Biochemist: The target is a type II toxin-antitoxin system RelE/ParE family toxin from Flavobacteriaceae: MKNLVFTQEALFDVEEIVFWYENQRLGLSFDFELCLEAQLEYLLKNPNSFQLKYKNVKIIFLKRFPYGLHYIVEKNQIYVIGVFHTSKSPKNWNERIKSSK

The starting minibinder is: NEEEEIKEKLLEEAKEAIENLDFEGVVALADYMFEKGMDLAILRVFFAFRDAVNSTDDPEKKERLQKMFVEFLKFLRSR

Folding the sequences together gives this model.
């Protein structure tokens, strides 16, 4: 079974999203967290079942929230390198690849 | 292994601190887990807050836990 790892930038993405939703409504961030956790569990069980791909990066989307998990599958590890709003352009995605390494 | 057992014990202590409304304890444990490079530590603390709030039937305790989570988020942004 592969291990799931977030890069520091991906963890910061989650912190910013959680902060944003909690500022909109007390407790709303917990709904996001539920959807995030469910999608991480799906990712662990189905690492190659992605919705989109660019270069070596795979993308799956959360239910109910407009965010995608951007991740790389390696032999023993799955690296989540970003959690991006669906409105972000591919240019922004490529910038993350350069900085995450 | 021994490292994995330590990680799980720290997470359980964070869950207990949350349930006991011990904000300083949660912050100290989160800081320690960060300094030790524990993967997903912050995410697991977020999930623990969610679970504590969602499992609490007492409206007064639920509100205190929610306020504590907001203070924890402010702490994260200030460091």
């Amino acid at each position: 079974m592969k291990n799931l790892v977030f890069t520091q930038e991906a963890l910061f993405d989650v912190e910013e999203i959680v902060f944003w939703y909690e500022n909109q409504r007390l407790g709303l961030s917990f709904d996001f967290e539920l959807c995030l956790e469910a999608q991480l569990e799906y990712l662990l069980k189905n690492p190659n079942s992605f919705q989109l791909k660019y270069k070596n990066v795979k993308i799956i989307f959360l239910k109910r929230f407009p965010y995608g998990l951007h991740y790389i599958v390696e032999k023993n590890q799955i690296y989540v390198i970003g959690v991006f709003h669906t409105s972000k352009s591919p240019k922004n995605w490529n910038e993350r690849i350069k900085s995450s390494k | 292994n021994e490292e994995e057992e330590i990680k799980e014990k720290l997470l359980e202590e964070a869950k207990e601190a949350i349930e006991n409304l011990d904000f300083e304890g949660v912050v100290a444990l989160a800081d320690y887990m960060f300094e030790k490079g524990m993967d997903l530590a912050i995410l697991r603390v977020f999930f623990a807050f969610r679970d504590a709030v969602n499992s609490t039937d007492d409206p007064e305790k639920k509100e205190r836990l929610q306020k504590m989570f907001v203070e924890f988020l402010k702490f994260l942004r200030s460091r």

Structural biologist: Every structure and binding outcome here is computed, and none is measured.

Biochemist: Does the binder mutant K7→E/L76→I/R77→K compromise predicted binding relative to the starting design?

Structural biologist: No, it's an improvement, and becomes the best design so far. In helix 4, I76 packs against target E15, which leucine only grazed. K77 preserves arginine's salt bridge to target E16 and contact with F19. Position 7, in helix 1, stays off the interface. Closer packing may help, but no mutation can be credited individually.

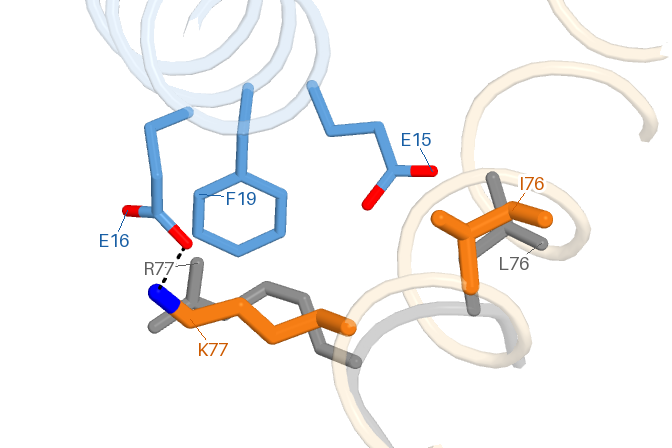
R77→K and L76→I near target E15, E16 and F19, with old side chains gray, new ones orange and target residues blue. Each close-up shows one of several predicted models, with close polar atoms joined by dashes; a bond that most other predictions lack is treated as absent in the text.

Biochemist: Will F47→Y let the binder engage the target more strongly?

Structural biologist: No, far less strongly, with no reliable complex predicted. F47, in helix 3, lies against target E33, L36 and E37. Tyrosine adds only a hydroxyl, so I infer a close fit that accommodates that polar tip poorly.

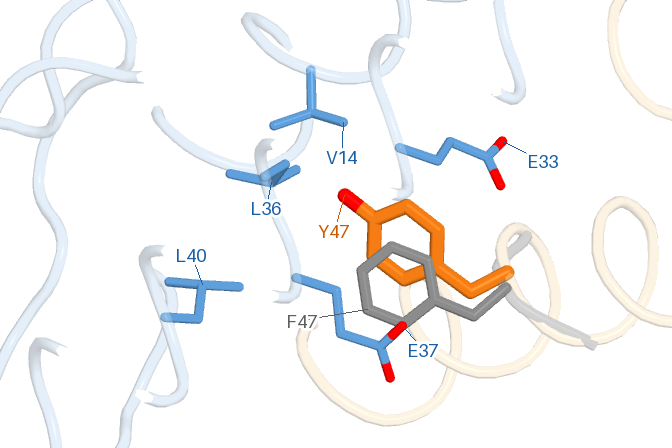
F47→Y overlaid on the earlier pose, near target E33, L36 and E37.

Biochemist: What's the binding verdict on D39→Y/I42→P/F46→I?

Structural biologist: Unfavorable: much weaker predicted binding. Aspartate 39 contacted target F6, Q8 and L11, whereas tyrosine merely brushes Q8 and L11. Position 46 trades target E15 and V18 for E33. P42 still touches target L11, but proline lacks a backbone NH and could distort helix 3, which carries all three mutations.

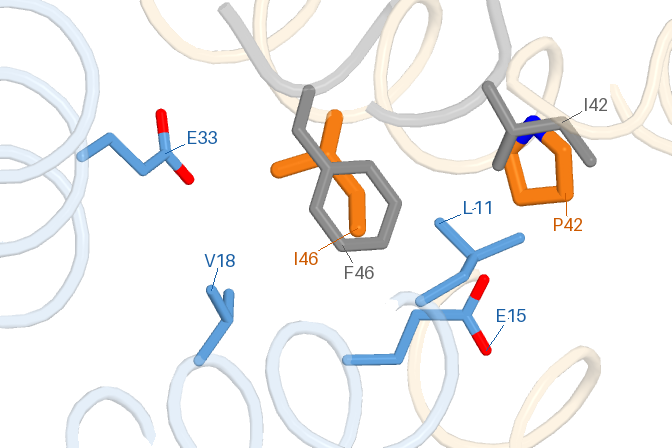
F46→I and I42→P near target L11, E15, V18 and E33.

Biochemist: Does L43→Y compromise binding?

Structural biologist: Yes, severely: the prediction finds no convincing placement. L43, in helix 3, nestles against target F6 and L36. That hydrophobic spot probably suits leucine better than a larger, rigid ring with a polar end.

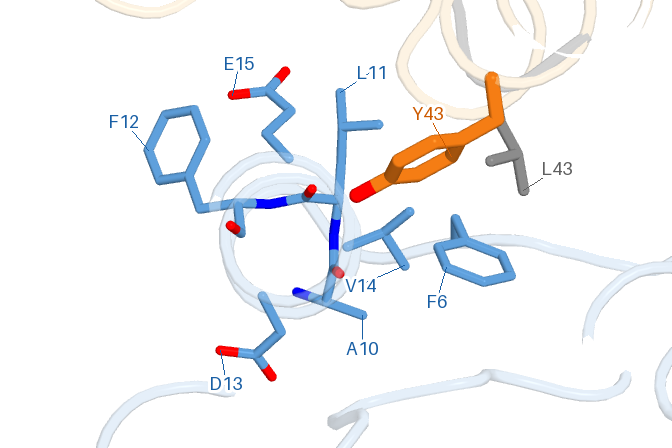
L43→Y overlaid on the earlier pose, near target F6, L11 and V14.

Biochemist: Will R50→F strengthen the binder's hold?

Structural biologist: No, the predicted hold is far weaker, and the binding geometry becomes uncertain. R50, in helix 3, lies along target F30, E33 and L34 and forms a salt bridge with E37. Phenylalanine offers hydrophobic surface but cannot pair with that carboxylate, a likely reason for the loss.

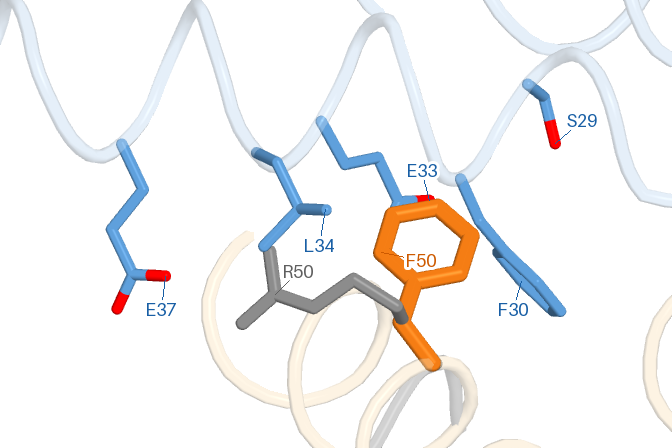
R50→F overlaid on the earlier pose, near target F30, E33, L34 and E37.

Biochemist: What's the verdict on V70→A?

Structural biologist: Unfavorable: weaker computed binding. Valine, in helix 4, lightly touches target E22 and L26, while alanine makes no lasting contact. Such slight contacts hardly explain the drop; valine may also support its binder neighbors.

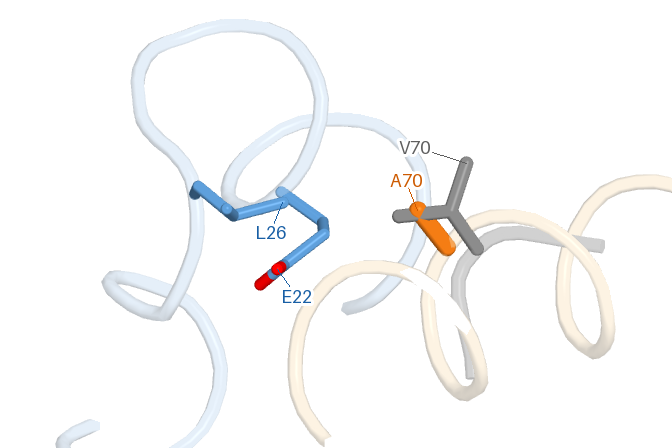
V70→A near target E22 and L26.

Biochemist: Does L43→M/F47→Q/R50→H compromise binding?

Structural biologist: Yes, badly, and no dependable complex is predicted. The original residues cover target F6, F30, E33, L34, L36 and E37. Methionine is more flexible, glutamine lacks the ring, and histidine is shorter than arginine and mostly uncharged. Any could contribute.

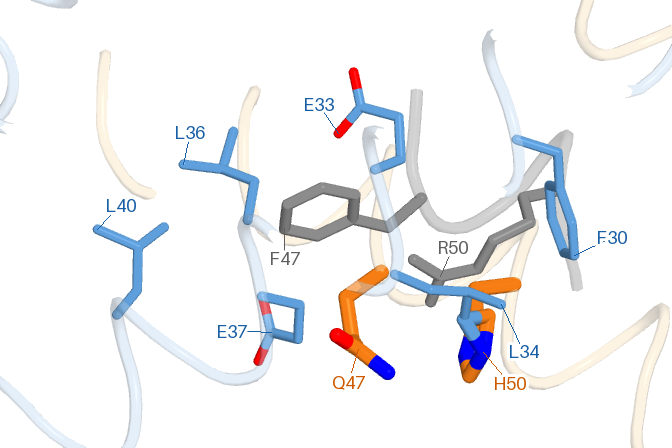
R50→H and F47→Q near target F30, E33, L36 and E37.

Biochemist: Will F47→N give stronger engagement?

Structural biologist: No, far weaker in the prediction, without a trustworthy docked arrangement. Small, polar asparagine presumably cannot replace the ring's packing against target L36 and the carbon stems of E33 and E37.

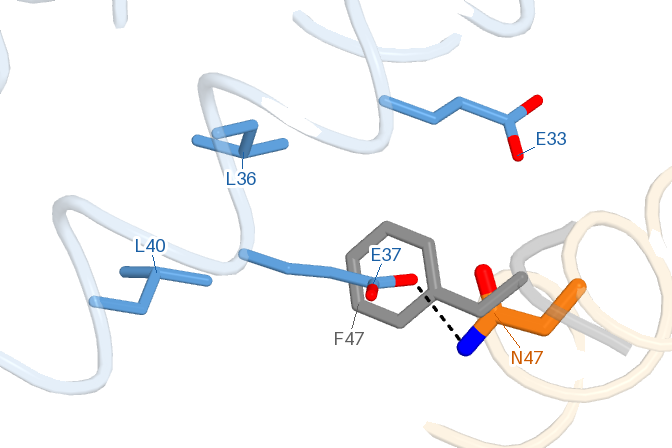
F47→N near target E33, L36, E37 and L40.

Biochemist: And the verdict on V53→I?

Structural biologist: Favorable: stronger predicted binding, making this the best design so far. Both residues rest on target F30 from helix 3, and binder N54 now joins in. Isoleucine adds a little hydrophobic surface, though so small a contact change doesn't firmly explain the gain.

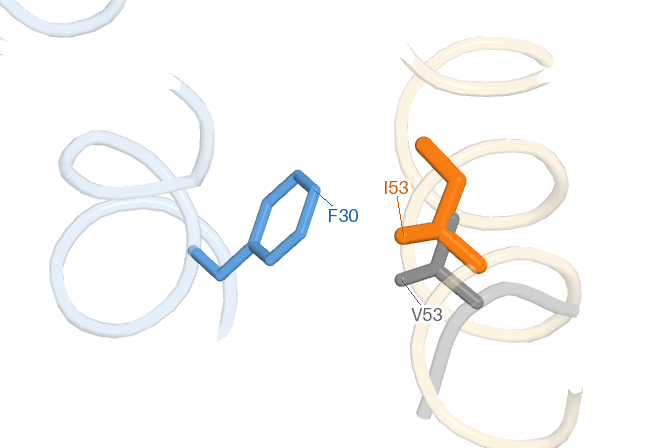
V53→I beside target F30.

Biochemist: Does L40→I compromise binding relative to that design?

Structural biologist: Yes, heavily, according to the prediction. Leucine reaches from helix 3 to target strand residues L4 and F6; isoleucine keeps only F6. Binder F34 loses target L11 and F12, and binder D39 loses F6, despite new contacts from binder F46 and K77. Branching nearer the backbone may shift how the helix sits.

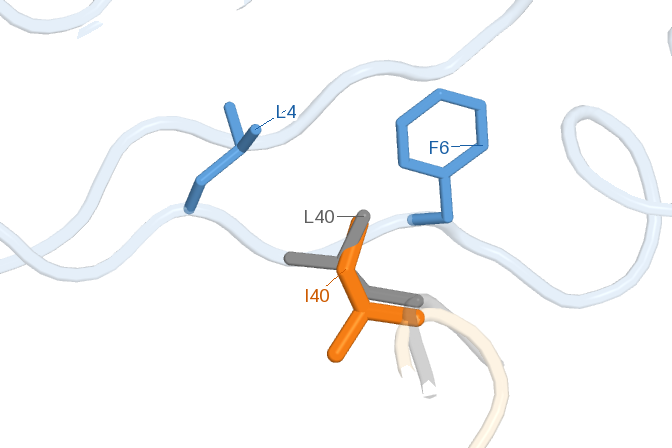
L40→I near target L4 and F6.

Biochemist: Will F34→H/R50→E/Q66→E make the binder engage more strongly?

Structural biologist: No, much less strongly, and no credible complex is modelled. F34, in helix 2, covered target L11 and F12, while Q66, in helix 4, touched target L26. Both become more polar, and a negative charge replaces R50 opposite target E37. Repulsion is plausible, but the effects can't be separated.

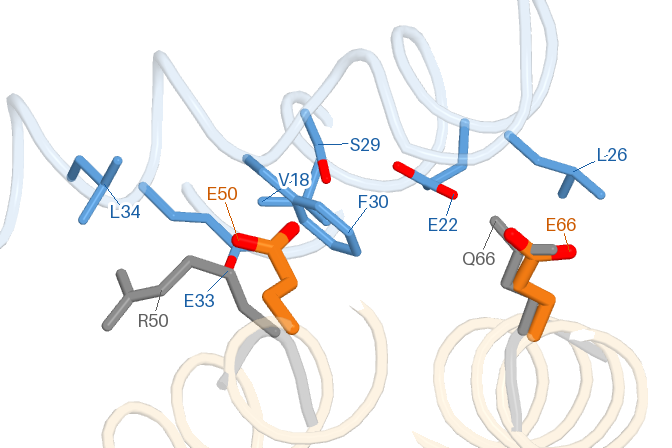
R50→E and Q66→E overlaid on the earlier pose, near target L26, F30 and E33.

Biochemist: What's the verdict on D39→Y alone?

Structural biologist: Favorable: stronger predicted binding, so it becomes the best design so far. Tyrosine retains aspartate's contacts with target F6, T7, Q8 and L11 and adds a hydrogen bond to Q8. A ring probably suits this partly hydrophobic patch better than a carboxylate. The earlier mutant containing it evidently hid a useful mutation.

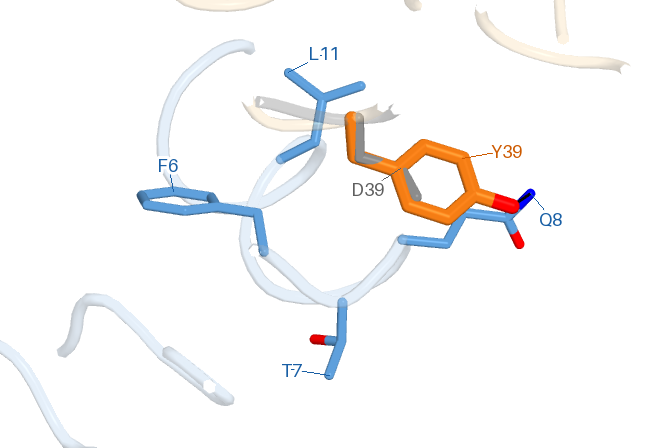
D39→Y near target F6, T7, Q8 and L11.

Biochemist: Does F47→Q by itself compromise binding?

Structural biologist: Yes, binding is predicted to weaken. Glutamine keeps target E37 but gives up E33 and L36, and binder L43 also loses L36. Binder R50 gains a salt bridge to target E33, apparently too little to replace the ring's packing.

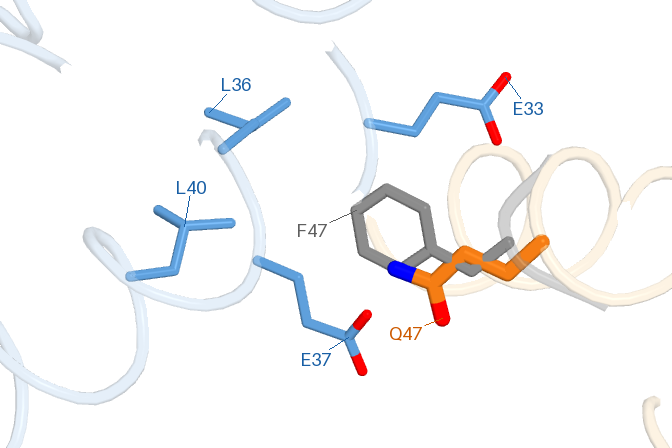
F47→Q near target E33, L36, E37 and L40.

Biochemist: Will F46→I alone strengthen engagement?

Structural biologist: No, predicted binding is about as strong, and F46 stays. Phenylalanine contacted target V14 and E15; isoleucine just skims E33. Possibly compensating, binder R50 pairs with target E33 and binder I76 reaches target L11. This leaves proline the main suspect in D39→Y/I42→P/F46→I, though the background differed.

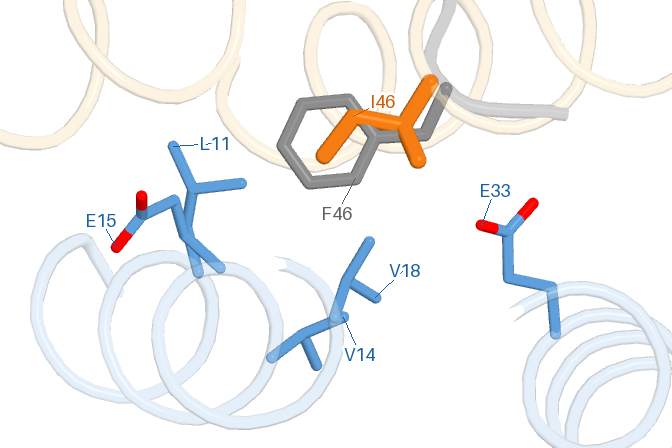
F46→I near target V14, E15 and E33.

Biochemist: What's the verdict on Y39→F/N54→D/K74→R?

Structural biologist: Indifferent: no real predicted change, so none is kept. F39 preserves the packing on target F6, T7, Q8 and L11 without the hydrogen bond. Position 54 still touches target F30, and position 74 target F19. The ring at 39 may matter more than its hydroxyl, unless the other mutations mask a loss.

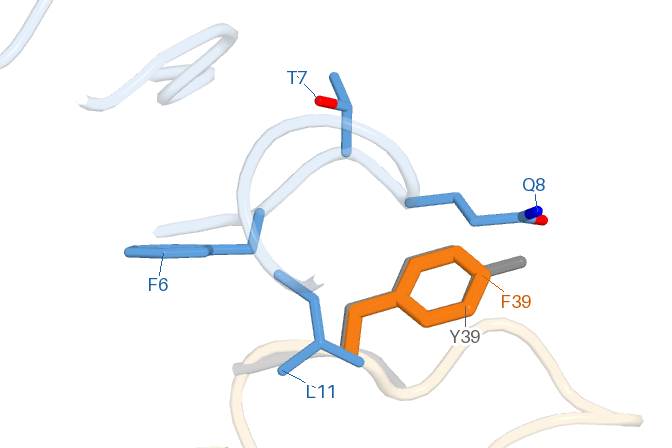
Y39→F near target F6, T7, Q8 and L11.

Biochemist: Does I53→Q compromise binding?

Structural biologist: No, it roughly matches the best design so far in the prediction. Glutamine also rests on target F30, although binder N54 loses that contact. Binder Q66 swaps target L26 for a hydrogen bond to E22. Position 53 seems to tolerate polarity.

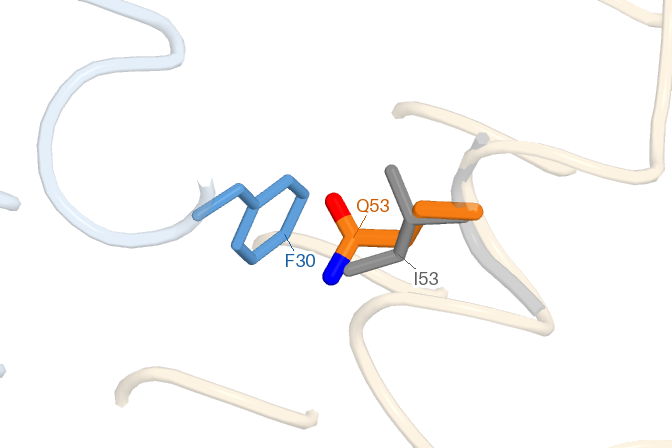
I53→Q beside target F30.

Biochemist: Will the reversal I53→V let the binder engage more strongly?

Structural biologist: No, about as strongly by computation, so isoleucine stays. Valine keeps target F30, while binder N54 again loses it. Isoleucine's earlier advantage doesn't reappear with Y39 present, and the contacts don't explain why.

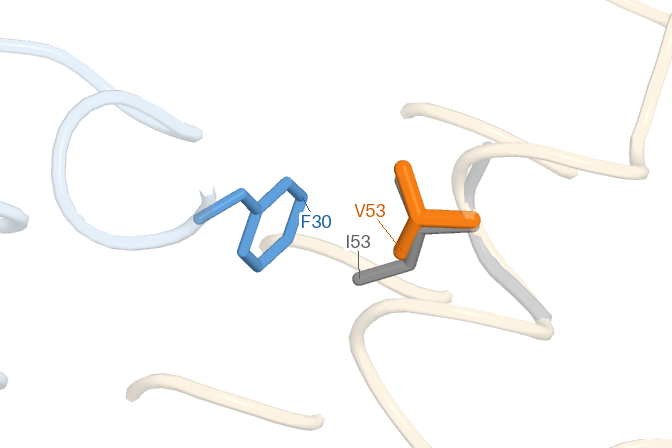
I53→V beside target F30.

Biochemist: What's the verdict on F47→I?

Structural biologist: Unfavorable: weaker predicted binding. Like glutamine, isoleucine holds target E37 but loses E33 and L36. Hydrophobicity alone seems insufficient; the site appears to need phenylalanine's broad, flat shape.

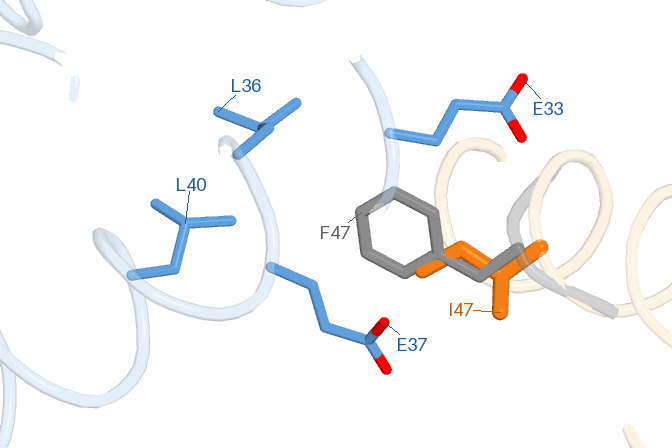
F47→I near target E33, L36, E37 and L40.

Biochemist: Does R79→A compromise binding?

Structural biologist: No, predicted binding is essentially unchanged, and arginine stays. At the binder's C-terminus, either residue only grazes target F12, so there is probably little to lose.

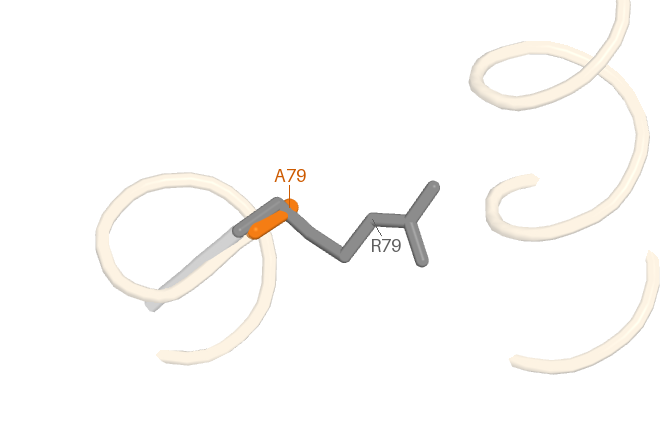
R79→A, with no target residue close enough to draw.

Biochemist: Which design is best overall?

Structural biologist: The one carrying K7→E/D39→Y/V53→I/L76→I/R77→K. It has a confidently modelled interface and far better predicted binding than the start.

Its sequence is: NEEEEIEEKLLEEAKEAIENLDFEGVVALADYMFEKGMYLAILRVFFAFRDAINSTDDPEKKERLQKMFVEFLKFIKSR

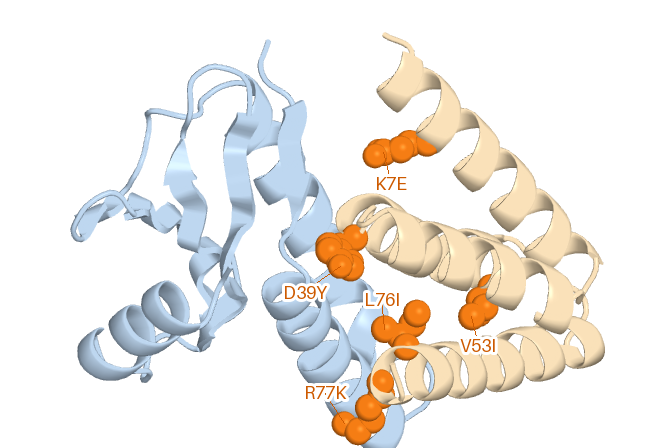
The final complex, target pale blue and binder pale orange, with side chains that differ from the start as orange spheres.

Biochemist: What does this target want from a binder?

Structural biologist: The predictions favor a closely fitted helix 3. That means leucine at 40 against target L4 and F6, leucine at 43 against target F6, V14 and L36, and phenylalanine at 47 against target E33, L36 and E37. They also favor arginine at 50, pairing with target E37, and an aromatic ring at 39 over target F6, T7, Q8 and L11.

Alongside, binder F34 covers target L11 and F12, while binder F69 and L73 cover target V18 and E22, though none was mutated alone. Binder positions 46, 53 and 79 tolerate the replacements tried.

The predictions argue against isoleucine at 40, tyrosine at 43, any tested substitute at 47, removing the positive charge at 50, shrinking V70 and, less certainly, proline within helix 3.